Biochemist: An aspartate projects from a helix of bacterial aspartate 1-decarboxylase, just where this nanobody's CDR2 is modelled to sit.

The target is: MLRTFLRAKIHRARVTRCDMDYVGSVSIDRDLLEACDLLPLEQVDVYNITRGTRLTTYCIPGPPGSGEIGLNGAAAHLAKVGDLVIVAAYCHLDREDIPHHRARIVLVDGANRVAQVREQTPFDLPDQEA

The starting nanobody is: EVQLLESGGGEVQPGGSLRLSCAASGFTVSDYQMSWYRQAPGKQREWVSTITRSGSTSYAESVKGRFTISRDNAKNTLYLQMSSLRAEDTAVYYCAKARIGGSSSYYDYRDYWGQGTLVTVKP

Backbone model:
């Protein structure tokens, strides 16, 4: 039996571009993709903190170091430049893999640059053992 | 074959300095995000510092201002310059290569970690 777990998250990045005329996707600074262990074309959810909307799409690389978070195509309808978003990816784990799972969490600064990198496990969350 | 070999660890007095090195082979360090992690005895490993493909650097709050990550592309080597060392910096330090990156002709999904180098800050 497979269970679905958070694999990777970019936390509270700012949308830098919305372009309804381009091919649908979320364009993400390649530095952020690499920090978050996200591959081009990988499915991601985008949770818009500012507007409360959500969408599922795939990621493509933007210029490294640019801070780019671009919502393209249909995704651009659900956001505006300056919105805060969470980009999340999930994985499917068998029972024997769950104890070893480490989700990759990237926190960004005001320019969408990597500020902190964390790893979290299902058994290592702040309130899990208390 | 990808290899990461850490060196430069040792014993040091509080307030002292060490420079850790991570010699890489099988890939070009500037083509990948590179990081340092550490693990103190009985604790989970923690992120220390990252240098991105574009050259941007970031640091854990506990080391910011005291540690500097850099790379030397000619020597294919990653460095961690540590200064103002404290007892809580005692740990095995690991060099890590990101899974993704590199040129279009080579693409590797696995995390690569070195064997680690021990840093001991005496009380």
């Amino acid at each position: 039996m497979l269970r679905t777990f958070l694999r990777a998250k970019i936390h509270r990045a700012r949308v830098t571009r919305c372009d309804m005329d381009y091919v649908g996707s979320v364009s993400i600074d390649r530095d952020l993709l690499e920090a978050c262990d996200l591959l081009p074309l990988e499915q991601v959810d985008v949770y818009n903190i500012t507007r409360g909307t959500r969408l599922t799409t795939y990621c493509i690389p933007g210029p490294p170091g640019s801070g780019e978070i671009g919502l393209n195509g249909a995704a651009a309808h659900l956001a505006k430049v300056g919105d805060l978003v969470i980009v999340a990816a999930y994985c499917h784990l068998d029972r024997e893999d769950i104890p070893h799972h480490r989700a990759r969490i990237v926190l960004v600064d005001g320019a969408n640059r990597v500020a902190q990198v964390r790893e979290q496990t299902p058994f290592d969350l702040p309130d899990q053992e208390a | 074959e990808v290899q990461l070999l850490e060196s430069g660890g040792g014993e040091v007095q509080p307030g002292g300095s060490l420079r850790l090195s991570c010699a890489a082979s099988g890939f070009t360090v500037s083509d990948y995000q590179m990081s340092w992690y550490r693990q103190a005895p009985g604790k989970q490993r923690e992120w220390v510092s990252t240098i991105t493909r574009s050259g941007s650097t970031s640091y854990a709050e506990s080391v910011k201002g005291r540690f500097t990550i850099s790379r030397d592309n000619a020597k294919n080597t990653l460095y961690l310059q540590m200064s103002s060392l404290r007892a809580e910096d005692t740990a095995v330090y690991y060099c890590a290569k990101a899974r993704i990156g590199g040129s279009s002709s080579y693409y590797d999904y696995r995390d690569y970690w070195g064997q680690g180098t021990l840093v001991t800050v005496k009380p």

Structural biologist: The structures are computed, and each verdict rests on a predicted interface rather than a measured affinity. Numbering runs sequentially along each chain, not by an antibody scheme.

Biochemist: Binder S54, in CDR2, hydrogen-bonds to that aspartate, target D31, through both backbone and side chain, and touches target P64. Does S54K do anything to binding?

Structural biologist: Yes, it greatly weakens predicted binding. No reliable pose emerges. Despite its complementary charge, lysine is probably too long to replace serine's close hydrogen bond.

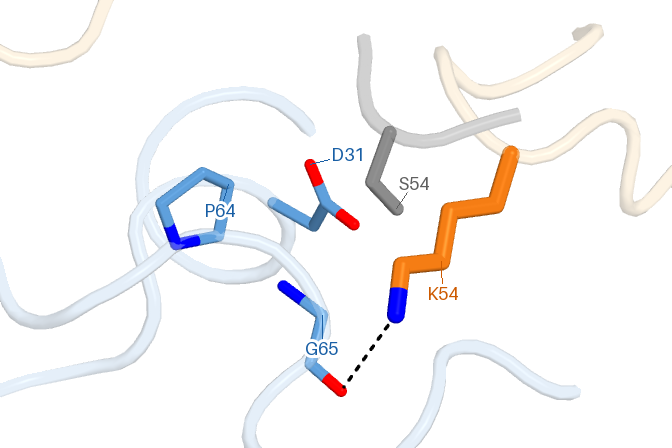
S54K beside target D31, P64 and G65, with the old side chain gray, the new one orange and target residues blue. In every panel, a dashed line is a polar contact in that particular model; a bond that most other predictions lack is treated as absent in the text.

Biochemist: Binder Y59 makes a backbone hydrogen bond to target Q116. If we introduce Y59L, should we expect improvement?

Structural biologist: No, expect no meaningful change. Leucine keeps that bond, which needs no particular side chain. The starting design remains our template.

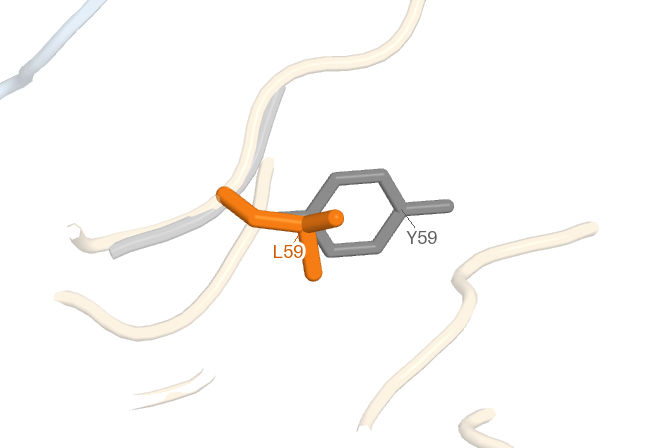
Y59L, with no target residue near enough to draw.

Biochemist: Next door, binder S58 rests against target V114 and A115. Is S58Y likely to make the binder stickier?

Structural biologist: Yes, it is predicted to be stickier, and becomes the template. Tyrosine lies against target R113 and V114, plausibly covering more surface. The pose shifts: binder W47 gains target V114, binder Q33 moves its hydrogen bond from the backbone of target A35 to that of D31, and binder T52 loses its bond to D31.

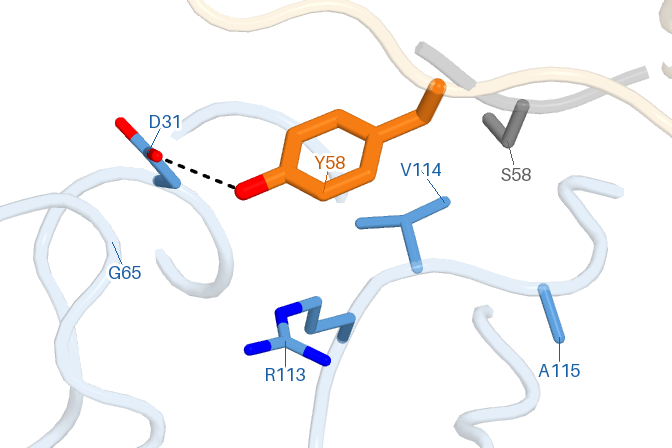
S58Y with target D31, R113, V114 and A115.

Biochemist: Binder T52, also in CDR2, still touches target D31. Does T52H affect binding at all?

Structural biologist: Yes, predicted binding falls sharply, with no dependable placement of the nanobody. Histidine's ring may be too bulky so near the helix.

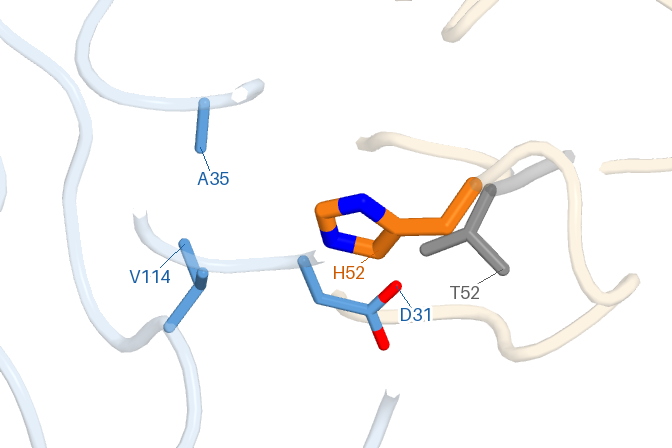
T52H laid onto the template's pose, with target D31, A35 and V114.

Biochemist: Should we expect improvement from Y58G, which removes the ring lying against target R113 and V114?

Structural biologist: No, expect a steep decline. The pose becomes uncertain. Glycine offers neither tyrosine's surface nor the hydroxyl it shares with serine, and may loosen the backbone.

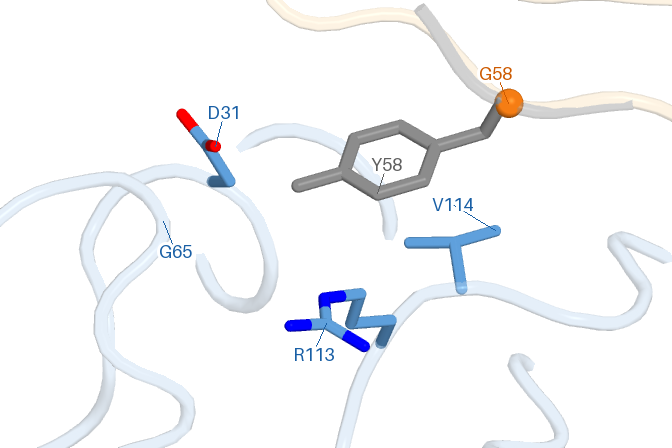
Y58G laid onto the template's pose, with target D31, R113 and V114.

Biochemist: In CDR3, binder Y107 leans on target L39. Is Y107F likely to be stickier?

Structural biologist: No, predicted binding is about unchanged. Phenylalanine has no lasting target contact, suggesting that this touch on L39 contributes little. The template keeps tyrosine.

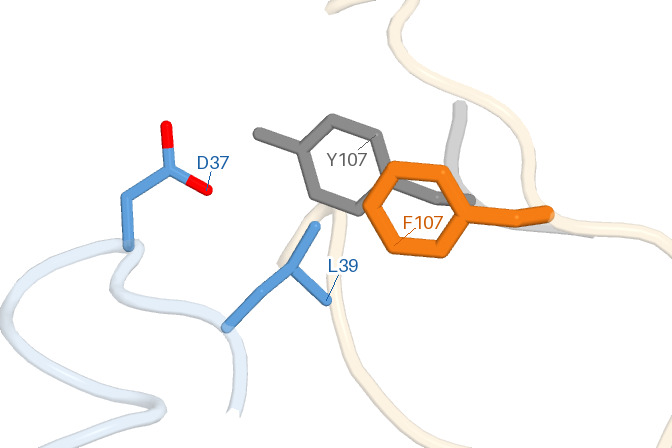
Y107F with target D37 and L39.

Biochemist: Binder Q33, in CDR1, bonds to the backbone of target D31 and sits against E34 and A35. Does Q33N do anything?

Structural biologist: Yes, it weakens predicted binding. Asparagine bonds instead to target D37 and the backbone of E34, in a different pose. One carbon shorter, it presumably cannot reach glutamine's partner.

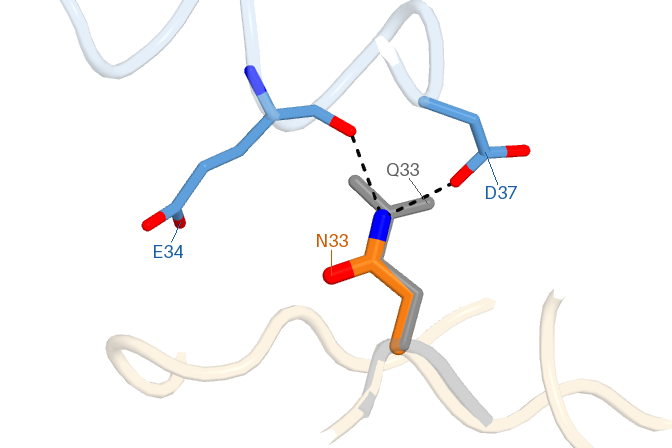
Q33N with target E34 and D37, the old binder laid onto the new pose.

Biochemist: Back at binder T52, against target D31, should we expect T52I to help?

Structural biologist: No, expect a large decline, with no convincing complex. Isoleucine replaces the hydroxyl with extra hydrocarbon, probably a poor neighbour for a carboxylate.

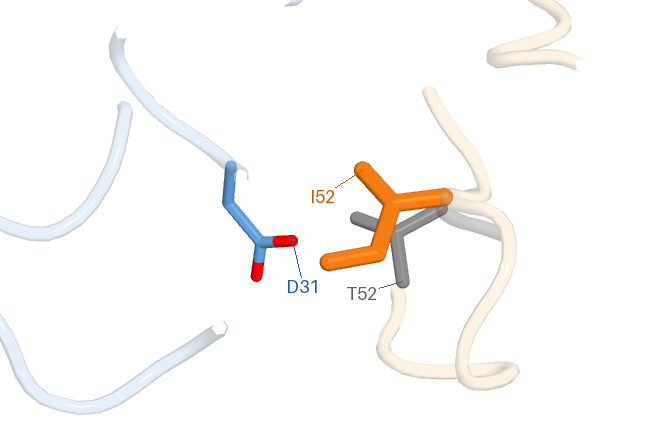
T52I laid onto the template's pose, beside target D31.

Biochemist: Binder R53, in CDR2, forms a salt bridge with target E34 and lies against R30 despite their like charges. Is R53K likely to be stickier?

Structural biologist: No, it is predicted to be far less sticky, and its pose is unreliable. Charge alone seems insufficient. Arginine's flat guanidinium may pair with E34 and stack against R30 as lysine cannot.

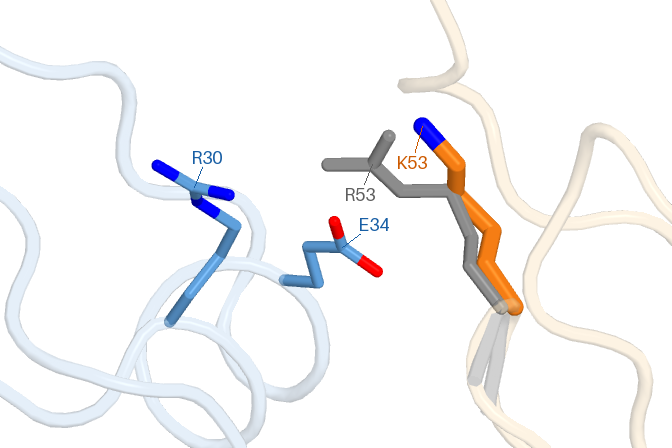
R53K with target R30 and E34.

Biochemist: Does Q33K change binding, given glutamine's contacts with target D31, E34 and A35?

Structural biologist: Yes, it severely weakens modelled binding, leaving no trustworthy pose. The helix is acidic, but this spot apparently needs an amide's hydrogen-bonding geometry more than a positive charge.

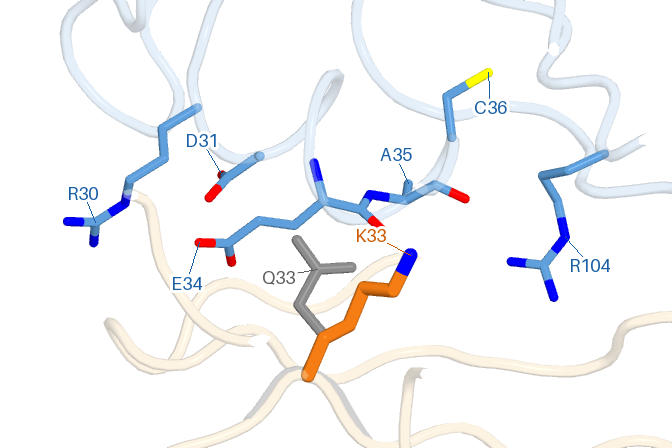
Q33K laid onto the template's pose, with target D31, E34, A35 and R104.

Biochemist: Y58F keeps the ring that meets target R113 and V114 and drops the hydroxyl. Should we expect improvement?

Structural biologist: No, expect a major decline. The nanobody finds no clear placement. That implicates the hydroxyl, although the template's contacts show no hydrogen bond to explain it.

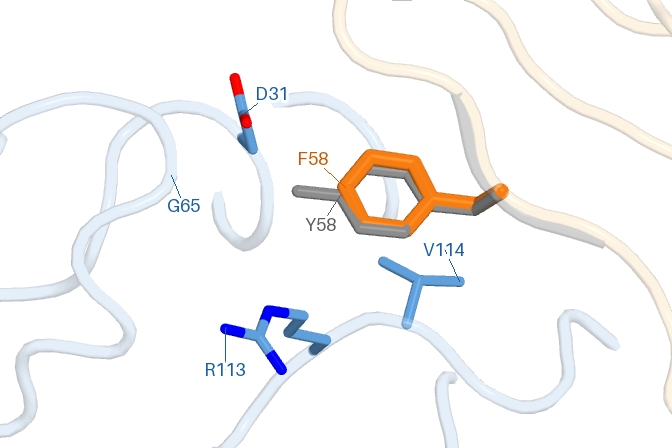
Y58F laid onto the template's pose, with target D31, R113 and V114.

Biochemist: Binder Y109, in CDR3, touches target L39 in the starting design but has no stable partner in the template. Is Y109R likely to be stickier?

Structural biologist: No, the prediction is essentially unchanged. Arginine finds no partner either, and isn't carried forward.

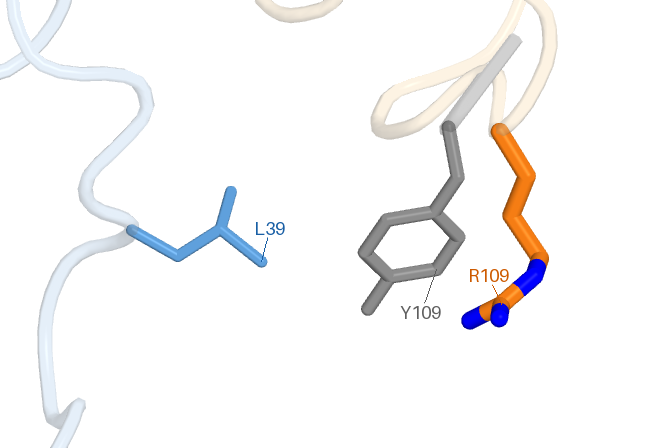
Y109R with target L39.

Biochemist: Does Y58Q, putting an amide where the ring meets target R113 and V114, do anything?

Structural biologist: Yes, computed binding is much weaker, without a credible pose. Polarity alone apparently cannot stand in for tyrosine.

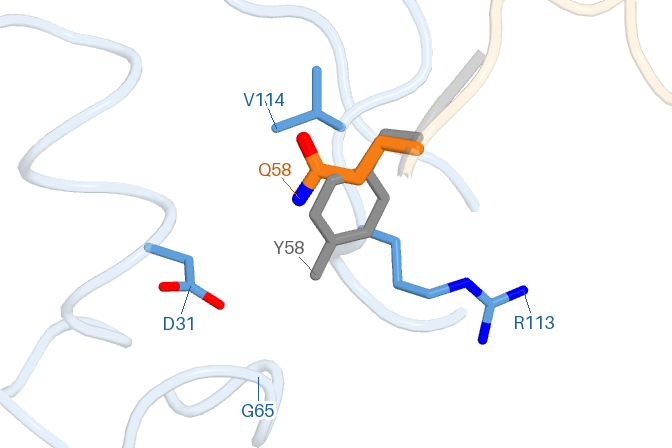
Y58Q with target D31, G65, R113 and V114.

Biochemist: If we introduce Q33Y where glutamine meets target D31, E34 and A35, should the binder improve?

Structural biologist: No, expect a large drop. No pose is well supported, perhaps because the rigid ring crowds the helix where glutamine fits.

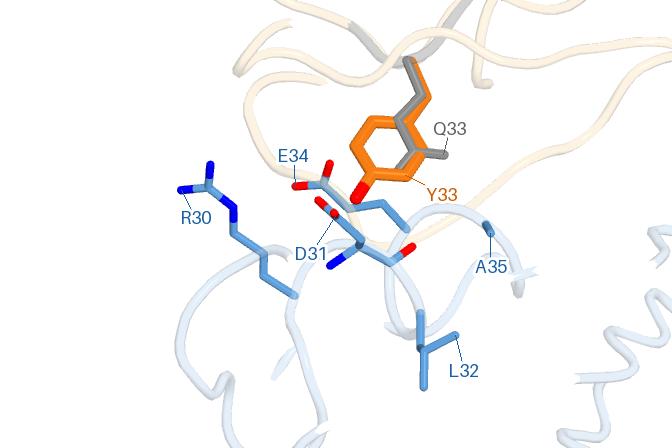
Q33Y laid onto the template's pose, with target R30, D31, E34 and A35.

Biochemist: T52S takes a methyl group off the threonine touching target D31. Is that likely to be stickier?

Structural biologist: Yes, it is predicted to be stickier, and joins S58Y in the template. Serine both touches D31 and hydrogen-bonds to it; losing the methyl may let the hydroxyl approach better. Binder Y58 now also contacts D31, and binder T57 gains a backbone hydrogen bond to target R113. Meanwhile, binder Q44 loses its bond to target D124, and binder Y107 leaves target L39.

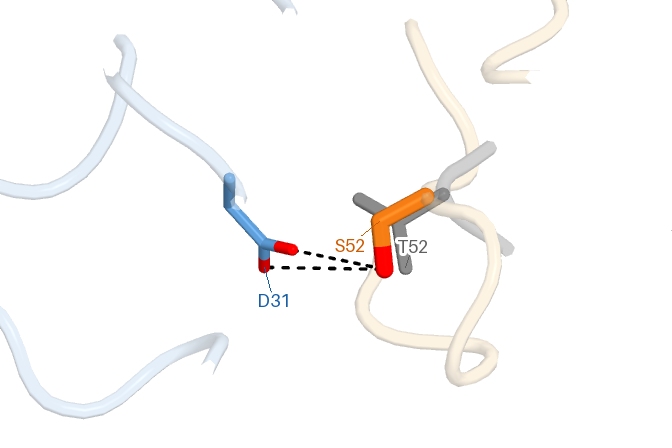
T52S beside target D31.

Biochemist: Binder A98, in CDR3, has no consistent target contact. Does A98L do anything to binding?

Structural biologist: Not really, it's predicted to be neutral. Leucine reaches target R104, but the pose shifts and binder I100 trades target D37, L38 and L39 for E34. Gains and losses may cancel. The template keeps alanine.

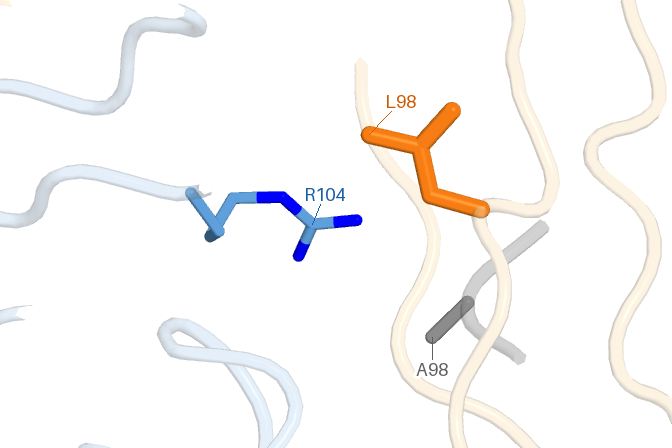
A98L with target R104.

Biochemist: Binder Y109 still lacks a regular partner. If we introduce Y109D, should we expect improvement?

Structural biologist: Yes, improvement is expected, and this becomes the template. Aspartate makes no persistent target contact either, so the contacts don't explain the gain.

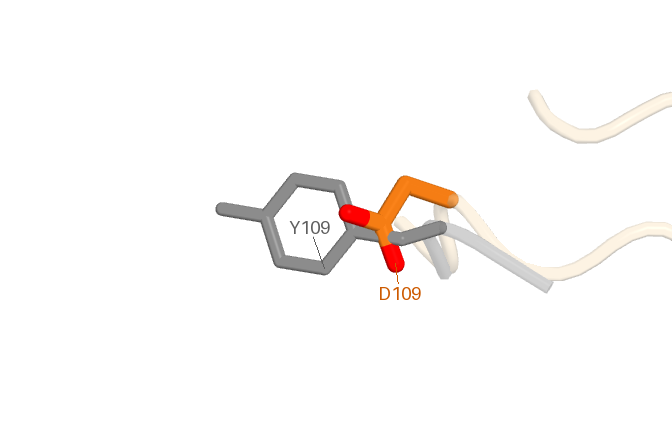
Y109D, with no target residue near enough to draw.

Biochemist: Which design comes out best overall?

Structural biologist: The one carrying T52S, S58Y and Y109D. Its predicted interface is confident and far better than the starting one.

Its sequence is: EVQLLESGGGEVQPGGSLRLSCAASGFTVSDYQMSWYRQAPGKQREWVSTISRSGSTYYAESVKGRFTISRDNAKNTLYLQMSSLRAEDTAVYYCAKARIGGSSSYYDDRDYWGQGTLVTVKP

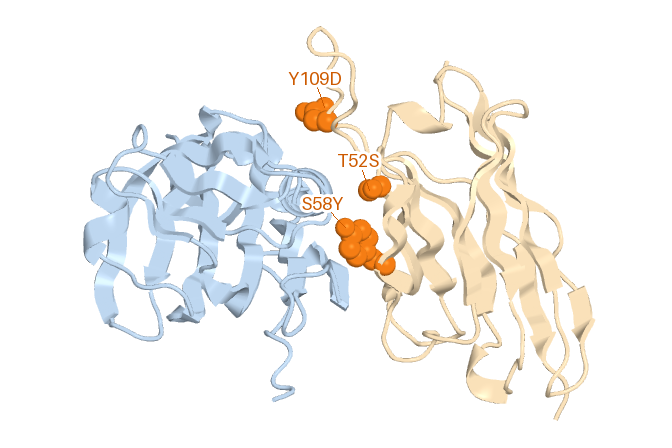
The final complex, target pale blue and binder pale orange, with side chains that differ from the start as orange spheres.

Biochemist: So what does this target want from a binder?

Structural biologist: The predictions favor closely fitted hydrogen bonds around target D31. In the final model, binder Q33 bonds to its backbone, and binder S52 and Y58 also bond to that residue. That suggests glutamine's length and amide at 33, a small hydroxyl-bearing side chain at 52, and tyrosine at 58, whose ring also covers target R113 and V114. The hydroxyl may explain why serine is tolerated at 58 while phenylalanine is not.

They also favor arginine at binder 53, paired with target E34, and serine over lysine at 54. Binder R99 forms a salt bridge with target D37, binder D111 forms one with target R102, binder I100 covers target D37 to L39, and framework W47 lies along target V114 to V117, though no substitution tests those four.

Binder positions 59, 98, 107 and 109 look more forgiving, with aspartate preferred at 109. The predictions argue against added bulk at 33 or 52, shortening 33, stripping the ring or hydroxyl from 58, and placing lysine at 33, 53 or 54 merely because the target helix is acidic.